# A nanobody on the helical face of a UPF0637 protein

The surface this nanobody covers is mostly helix, with some adjoining loop, and its leucines and prolines lie among polar and charged side chains. It belongs to the bacterial UPF0637 protein SAMN04487944_11436. Every structure and binding outcome here is a computed prediction, and none comes from an assay.

Target sequence: MTFNGFNKEDFETFYIEGLDERMSAIQERIQPKFRAINELIIEDLEKTVGHPMHLHIAKHARRTVNPPKDTWSAYCHDKRGYKKHPHFQIGLWHDNLFIWLAYIYELPHKTEIAEKFLRDIDTIKSLIPQNYEISLDHMKNEAEPITQVNLAKSLERFKKVKKGEFLIGRKFNSSDPVVHDGKALIKEIKDTFQTVSPLYLSSMK

Starting nanobody: DVQLQESGGGLVQAGGSLRLSCAASGSEFSVLFYGWWRQAPGKEREFVARIMFKPNILLADSVKGRFTISIDSAENTLALQMNRLKPEDTAVYYCFAYHRSKYWGQGTQVTVSS

Predicted starting complex, target first:
């Protein structure tokens, strides 16, 4: 299938009032594009990480009143679930597209992963371009450039705080031409996943 | 284990060029990425460049447009082409490889005279 990027209408989905209406728009506008992206990137991702990877699409099934403010797809080695594992994400908020390697609070081996990242912190800083960002909470539309964050402090928080999280990658403003250009966006997704893949591989096992 | 051996350092006048090489040997070629770091006298070791599988390249801002990093996978050699060299490029240059662990070469001296 052809993928032509995300358009203004896709981001405007998150202004639709009503749970059922917004979910219909997510399912009709955005989720097919996540499936199209999967067709174009999955082989490259599997070569990069060296094992099968499975697409998961956020269902928002526990919401009964408030419509979701974001939606995403995730890539994980486990076809049954992703939240308890290191995983990659591609998703939208009303004002941006995000591409993350994610370690969310449900991950059971956070302490060991955080300790590895702390030991290799200078290597991580040299691996990651300066235009990459860190998020500490996957439920918030908040991230800071890696050059403006105390990475050691962020990793200590991830290690010590029960609901601490660590997400690293890139965000694109909804108006960025890259987001509207399917070929360019696919390239940026592949580049981002490759760039963060040493962290992913270090965190597996 | 991976063993790294640098070569190609030396003395050069400002504006000149040098090409550093790093020969990688050992039992595995599954290195996730290679790079170059440098350390000037009295300063901390600093990042210069790295290259990953399928040319994903990152250069430090101070060397962009002047340095090029490359890898010859058939020869297992990493190269750093350094053009328009400046006195502030004077340092010991270290080859670096990452495969679950960090591997360093012994370093090669680059001296840029004014």
């Amino acid at each position: 299938m052809t993928f032509n990027g995300f358009n203004k209408e896709d981001f405007e989905t998150f202004y639709i009032e009503g749970l059922d209406e917004r979910m219909s728009a997510i399912q009709e506008r955005i989720q097919p594009k996540f499936r199209a992206i999967n067709e174009l990137i999955i082989e490259d991702l599997e070569k990069t990480v060296g094992h099968p990877m499975h697409l998961h699409i956020a269902k928002h099934a526990r919401r009964t009143v408030n419509p979701p403010k974001d939606t995403w797809s995730a890539y994980c080695h486990d076809k049954r679930g992703y939240k308890k594992h290191p995983h990659f994400q591609i998703g939208l908020w009303h004002d941006n597209l995000f591409i993350w390697l994610a370690y969310i609070y449900e991950l059971p081996h956070k302490t060991e992963i955080a300790e590895k990242f702390l030991r290799d912190i200078d290597t991580i800083k040299s691996l990651i371009p300066q235009n990459y960002e860190i998020s500490l909470d996957h439920m918030k539309n908040e991230a800071e450039p890696i050059t403006q964050v105390n990475l050691a402090k962020s990793l200590e928080r991830f290690k010590k705080v029960k609901k601490g999280e660590f997400l690293i990658g890139r965000k694109f403003n909804s108006s960025d031409p890259v987001v509207h250009d399917g070929k360019a966006l696919i390239k940026e997704i592949k580049d981002t996943f490759q760039t963060v893949s040493p962290l992913y591989l270090s965190s597996m096992k | 284990d991976v063993q790294l051996q640098e070569s190609g350092g030396g003395l050069v006048q400002a504006g000149g060029s040098l090409r550093l090489s790093c020969a990688a040997s050992g039992s595995e070629f599954s290195v996730l990425f290679y790079g170059w770091w440098r350390q000037a006298p009295g300063k901390e070791r600093e990042f210069v460049a790295r290259i990953m599988f399928k040319p994903n390249i990152l250069l430090a801002d101070s060397v962009k447009g002047r340095f090029t990093i490359s890898i010859d996978s058939a020869e297992n050699t990493l190269a750093l082409q350094m053009n328009r060299l400046k006195p502030e490029d004077t340092a010991v240059y270290y080859c670096f490889a990452y495969h679950r662990s960090k591997y360093w070469g012994q370093g090669t001296q680059v001296t840029v005279s004014s």

Numbering runs sequentially along each chain, without an antibody scheme. Substitutions are always in the binder, and each design is compared with the parent sequence, meaning the best design so far.

## The CDR1 and CDR3 contacts

How would binding shift if the binder took on L32->N and K102->L?

Prediction: It would weaken sharply. In the parent, CDR1's L32 rests on target P198 and L201, and CDR3's K102 forms a salt bridge with target D120. The design puts a polar group on a greasy patch and removes a charge pair, and no reliable pose emerges. Either change could be responsible.

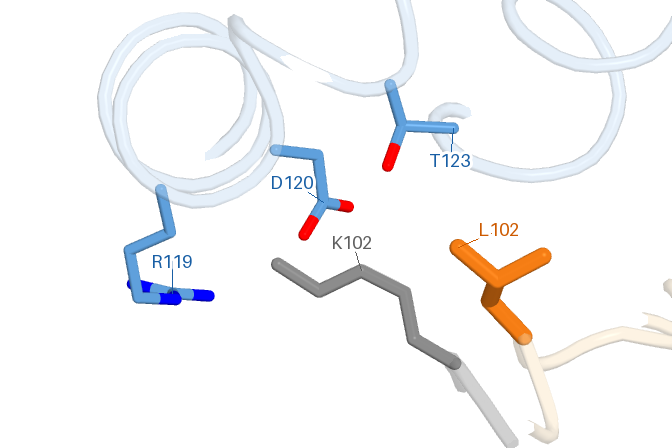
K102->L near target R119, D120 and T123, with the old side chain gray, the new one orange and target residues blue. Each close-up shows one of several predicted models, with close polar atoms joined by dashes; the text follows the consensus of the predictions, so the two can differ.

Does Y98->T strengthen or weaken the complex?

Prediction: It weakens it greatly. The Y98 ring in CDR3 lies against target T123 and P198. Threonine is probably too short to cover that surface, and the binder finds no settled position.

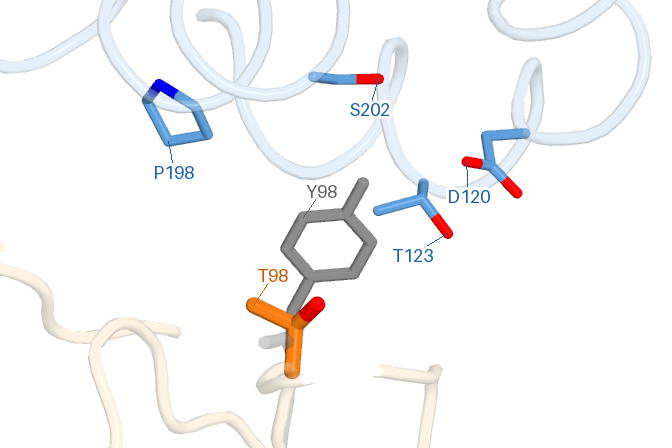
Y98->T laid onto the parent's pose, with target D120, T123, P198 and S202.

## CDR2 and its neighbours

Does pairing L58->D with F96->L weaken binding?

Prediction: Yes, severely. L58 in CDR2 meets target P129, while F96 in CDR3 meets target T123. A carboxylate is a poor partner for a proline ring, and leucine offers less surface than phenylalanine. The pose becomes uncertain, though we cannot divide the blame.

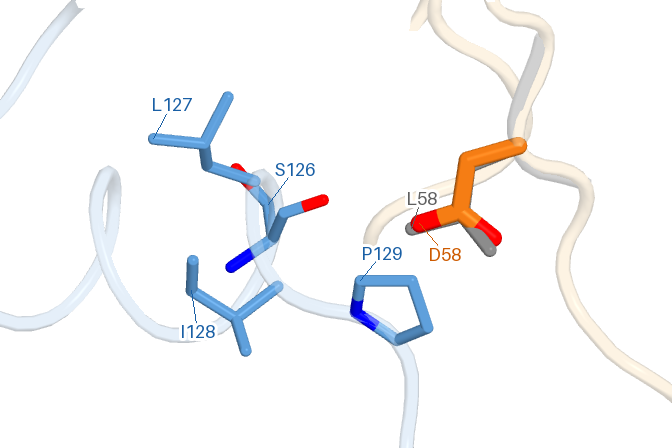
L58->D laid onto the parent's pose, beside target S126, L127, I128 and P129.

Is the design with K54->R and Y98->F better, worse or the same?

Prediction: About the same, so the parent stays. In CDR2, R54 keeps lysine's salt bridge to target D44, adds one to D191 and leans on K190. Binder N56 also gains a hydrogen bond to the target's D191 backbone. F98 still touches target P198 but leaves T123. Gains and losses may cancel, but set beside threonine, phenylalanine suggests that the ring matters more than the hydroxyl.

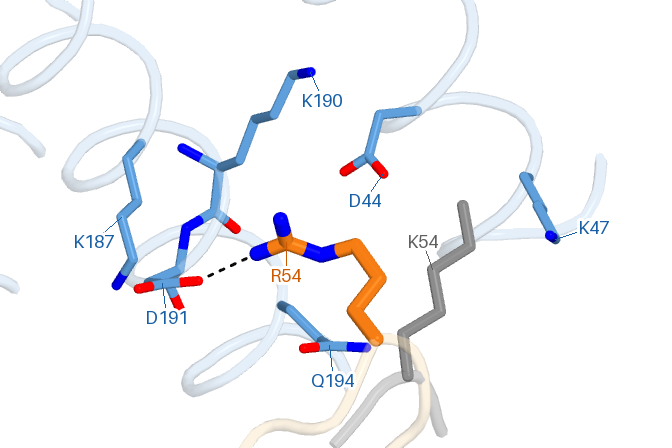
K54->R among target D44, K190, D191 and Q194.

Could N56->R cost the binder some of its grip?

Prediction: Yes, much of it. N56 in CDR2 hydrogen-bonds to target Q194 and T195. Arginine can donate hydrogen bonds too, but is probably too long to make these ones, and no convincing pose remains.

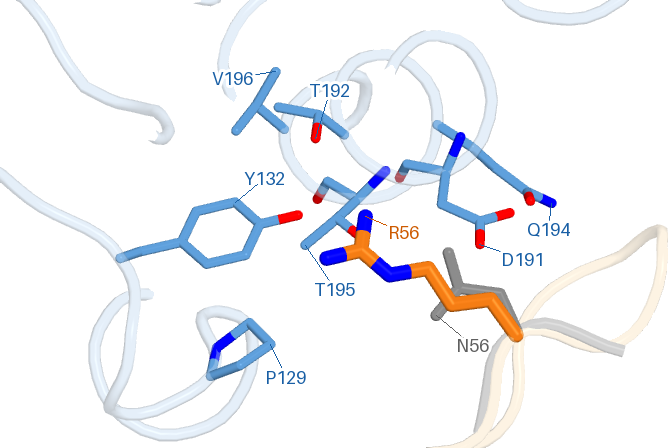
N56->R laid onto the parent's pose, near target D191, Q194 and T195.

Is the K102->Y design a better binder than the parent sequence?

Prediction: No, it is far poorer, with no dependable pose. Tyrosine cannot reproduce lysine's salt bridge to target D120. Yet it also puts a bulky ring in place of a flexible chain, so the lost bridge need not be the cause.

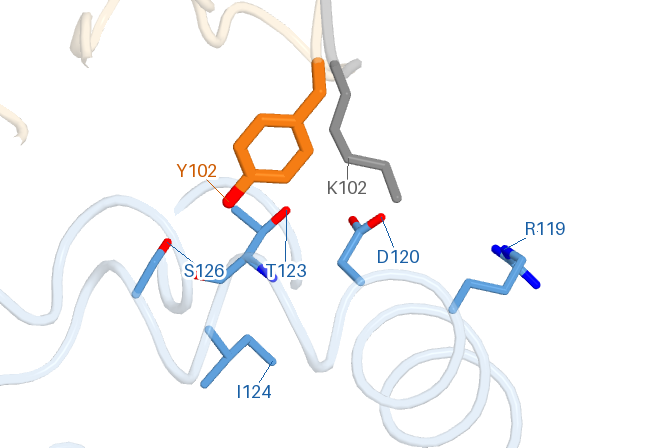
K102->Y laid onto the parent's pose, near target R119, D120 and T123.

What happens to binding with R50->N and F53->Y together?

Prediction: It weakens. In CDR2, R50 lies against target L127 and hydrogen-bonds to its backbone, while the F53 backbone bonds to target Q194. Tyrosine could in principle keep a backbone bond, whereas asparagine lacks arginine's reach. With the pose unresolved, that is only a suspicion.

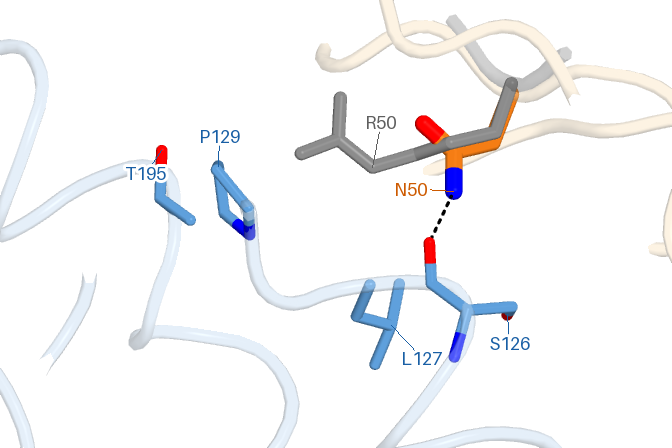
R50->N near target S126, L127, P129 and T195.

Does L58->F tighten or loosen the complex?

Prediction: It loosens it greatly. Phenylalanine is hydrophobic like leucine, yet the contact with target P129 gives way to an uncertain pose. Shape apparently matters here, and a broad, flat ring may not fit.

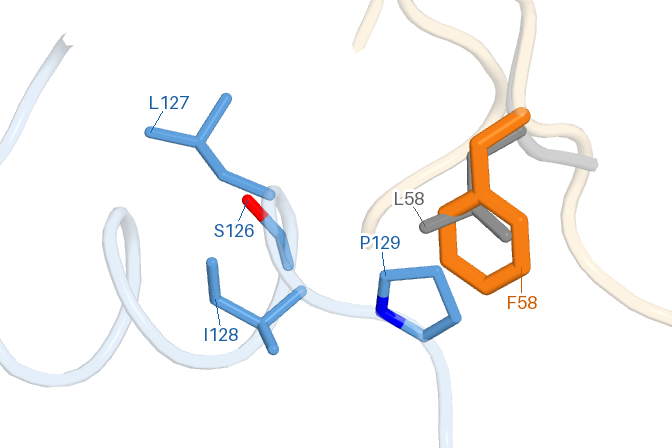
L58->F beside target S126, L127, I128 and P129.

Does R50->N on its own weaken binding?

Prediction: Yes, drastically, and the binder has no clear placement. This isolates the substitution and suggests that the long arginine is needed to reach target L127. The version with F53->Y fares less badly, but neither has a pose trustworthy enough to explain why.

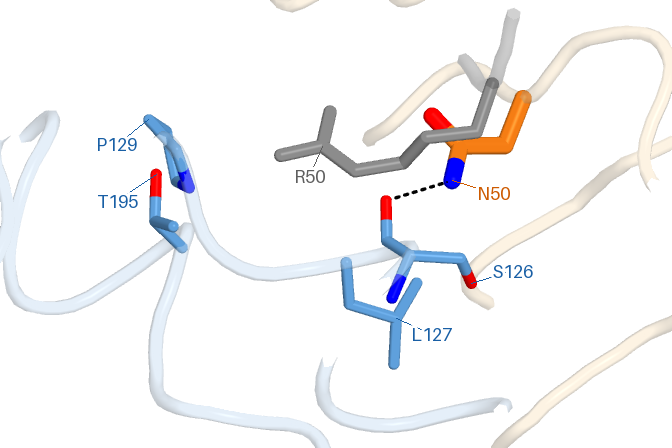
R50->N alone, with target S126, L127, P129 and T195.

## In and around CDR3 and CDR1

Is the design with R100->E and K102->R better, worse or the same?

Prediction: Worse. R100 in CDR3 sits near the like charge of target K205, so glutamate looks attractive, and arginine at 102 keeps the charge that pairs with target D120. Even so, no firm pose results. Matching charges is evidently not enough, and the two effects cannot be separated.

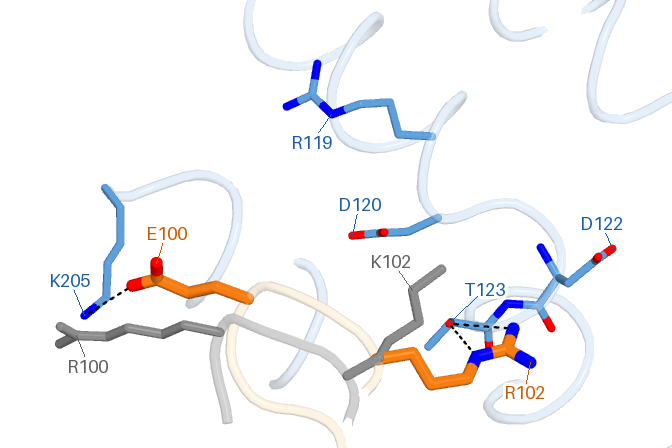
R100->E and K102->R with target R119, D120, D122, T123 and K205.

Could N56->I loosen the binder's hold?

Prediction: Yes, greatly. Isoleucine is close to asparagine in size, but its side chain cannot hydrogen-bond to target Q194 or T195, and the pose is left in doubt. Together with arginine, this suggests the position needs to be both compact and polar.

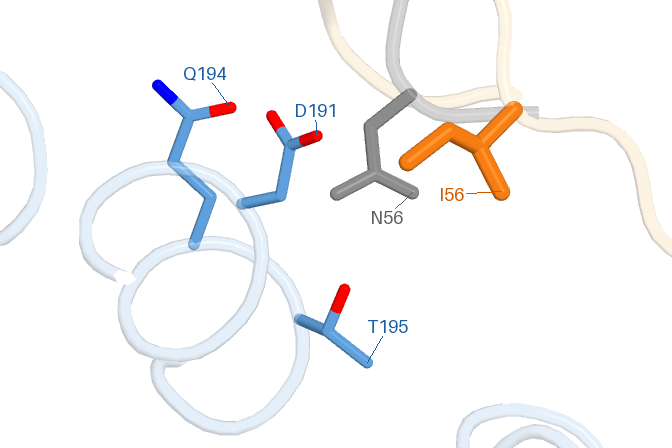
N56->I near target D191, Q194 and T195.

Does F33->K make a better binder?

Prediction: No, a far poorer one, which cannot be placed with confidence. F33 in CDR1 covers target L127 and P198. Lysine removes the ring and probably forces a charge against nonpolar surface.

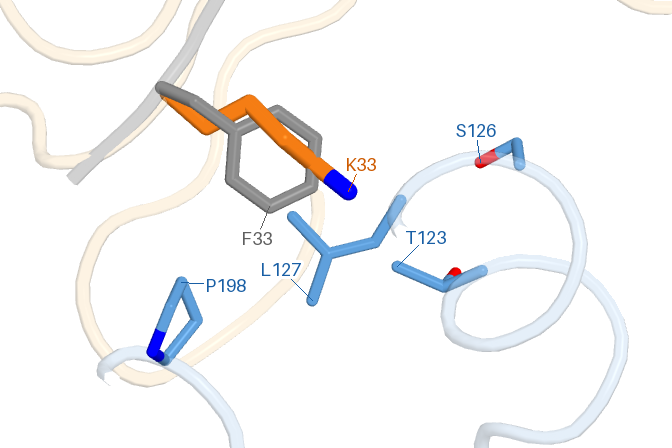
F33->K laid onto the parent's pose, with target T123, S126, L127 and P198.

How would binding shift with E28->T?

Prediction: It would strengthen, and this design becomes the parent sequence. Neither side chain at this CDR1 position makes steady contact with the target, so the contacts do not explain the gain. Binder K102 even loses its salt bridge to target D120, which suggests that bridge is dispensable.

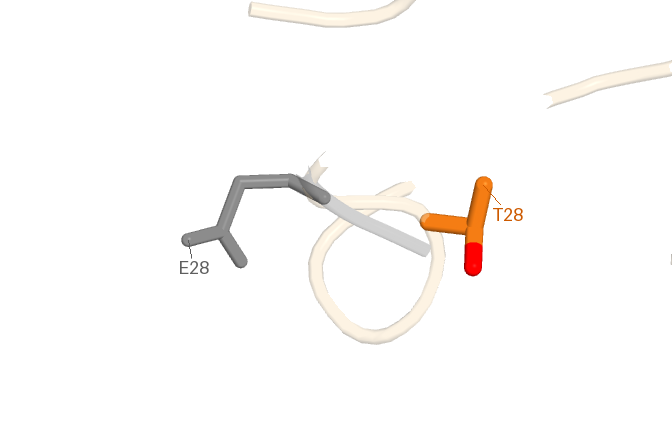
E28->T, with no target residue close enough to draw.

Do K54->S and R100->Y strengthen or weaken the complex?

Prediction: They strengthen it, and both join T28 in the parent sequence. S54 gives up the salt bridge to target D44 and only grazes Q194. In the outgoing parent, R100 lies against target K205 and hydrogen-bonds to its backbone, while its own backbone bonds to target K116. Y100 spreads across target L201, S202 and K205. Broader packing without a like charge plausibly helps, but neither substitution is tested alone.

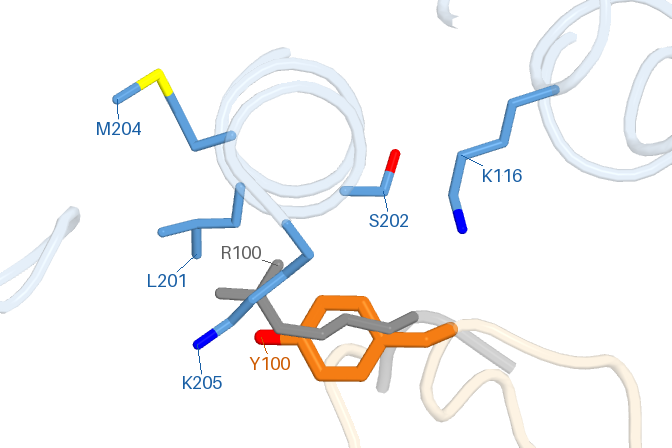
R100->Y with target K116, L201, S202, M204 and K205.

Does S30->G weaken binding?

Prediction: No, it strengthens it, and G30 is carried forward. This CDR1 position has no lasting target contact before or after. Glycine permits backbone angles that serine disfavors and may help the loop settle, but the contacts offer no explanation.

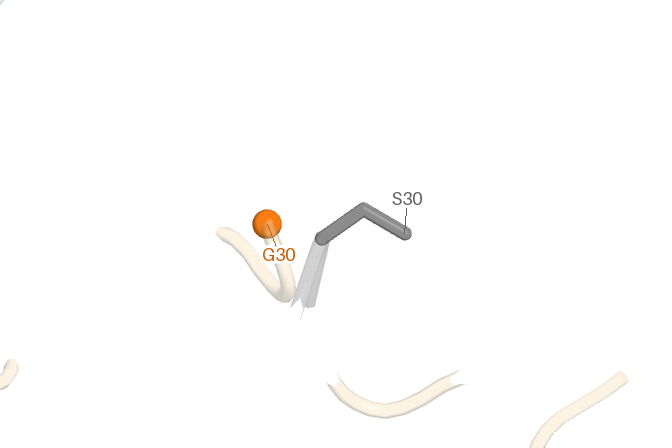
S30->G, with no target residue near enough to show.

## Against the target's prolines and T123

Is the L58->T design better, worse or the same?

Prediction: Much worse, with no credible pose. Threonine is shorter and more polar than leucine and probably cannot cover target P129. Both a larger and a smaller replacement thus fall short.

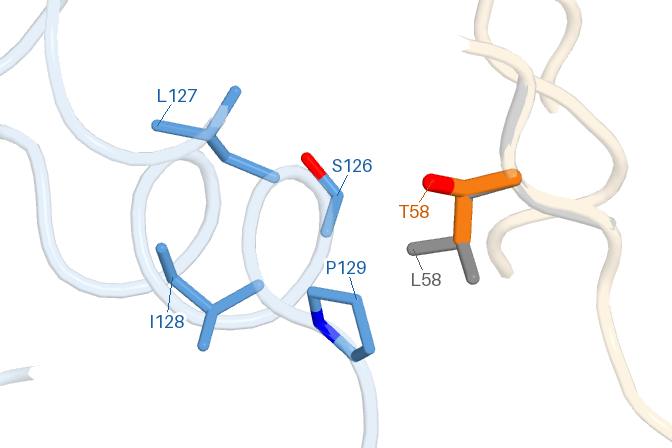
L58->T laid onto the parent's pose, beside target S126, L127, I128 and P129.

Could L58->H with Y98->I cost the binder its grip?

Prediction: Yes, much of it, and the pose is again uncertain. Histidine brings a polar ring to target P129. In the current parent, Y98 lies against target D120 and T123 and hydrogen-bonds to D120, and isoleucine has neither its ring nor its hydroxyl. Both changes echo earlier losses, so either could account for this one.

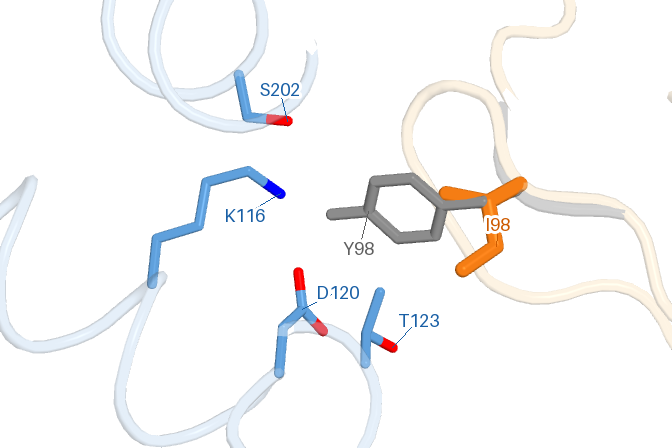
Y98->I laid onto the parent's pose, with target K116, D120, T123 and S202.

Is the F33->Y design a better binder than the parent sequence?

Prediction: No, it is far poorer. F33 now touches target T123, L127 and P198, and tyrosine keeps L127 and P198 but leaves T123. Binder Y98 also loses its hold on target D120, and binder Y100 slips off S202. New hydrogen bonds, from binder N56 to the target's D191 backbone and from binder K102 to target T123, do not compensate. As with lysine, a polar group seems unwelcome here, perhaps because it displaces neighbouring contacts.

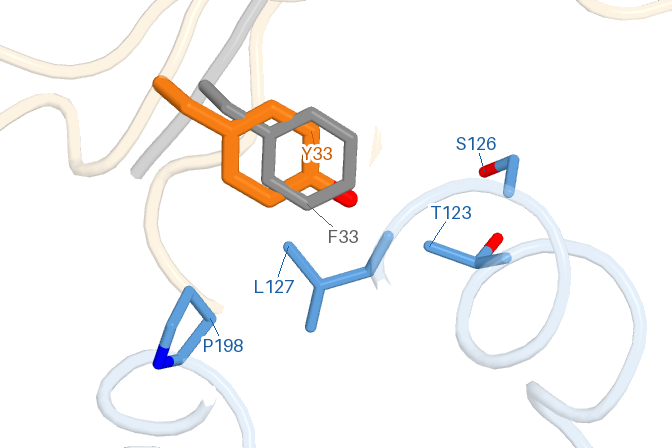
F33->Y with target T123, S126, L127 and P198.

## The interface as a whole

The best design carries E28->T, S30->G, K54->S and R100->Y. It is predicted to bind far better than the starting nanobody, with a confidently modelled interface.

Final sequence: DVQLQESGGGLVQAGGSLRLSCAASGSTFGVLFYGWWRQAPGKEREFVARIMFSPNILLADSVKGRFTISIDSAENTLALQMNRLKPEDTAVYYCFAYHYSKYWGQGTQVTVSS

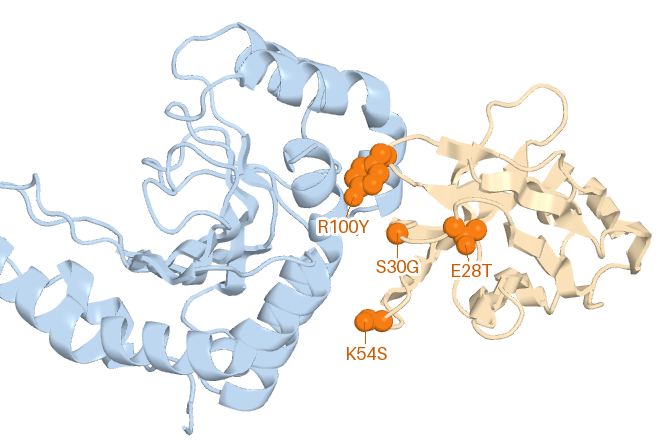
The final complex, with the target pale blue, the binder pale orange and the side chains that differ from the start as orange spheres.

What does this target want? The predictions favor nonpolar cover for its leucines and prolines: binder F33 over T123, L127 and P198, and binder L58 against P129. Binder L32, M52, W37 and F47 extend the packing, though none is tested alone. The favored polar contacts depend on reach, with a long R50 bonding to the target's L127 backbone and a compact N56 bonding to target Q194 and T195.

In CDR3, the predictions favor an aromatic ring at 98. They also favor tyrosine at 100, across target L201, S202 and K205, at least alongside serine at 54. Away from direct contact, they favor T28 and G30.

They argue against added polarity at binder position 33, reshaping 58, shortening 50 or 98, a long or greasy side chain at 56, and tyrosine at 102. Salt bridges are a poor guide here, since the design that adds one gains nothing in predicted binding and the best design does without both of the original ones.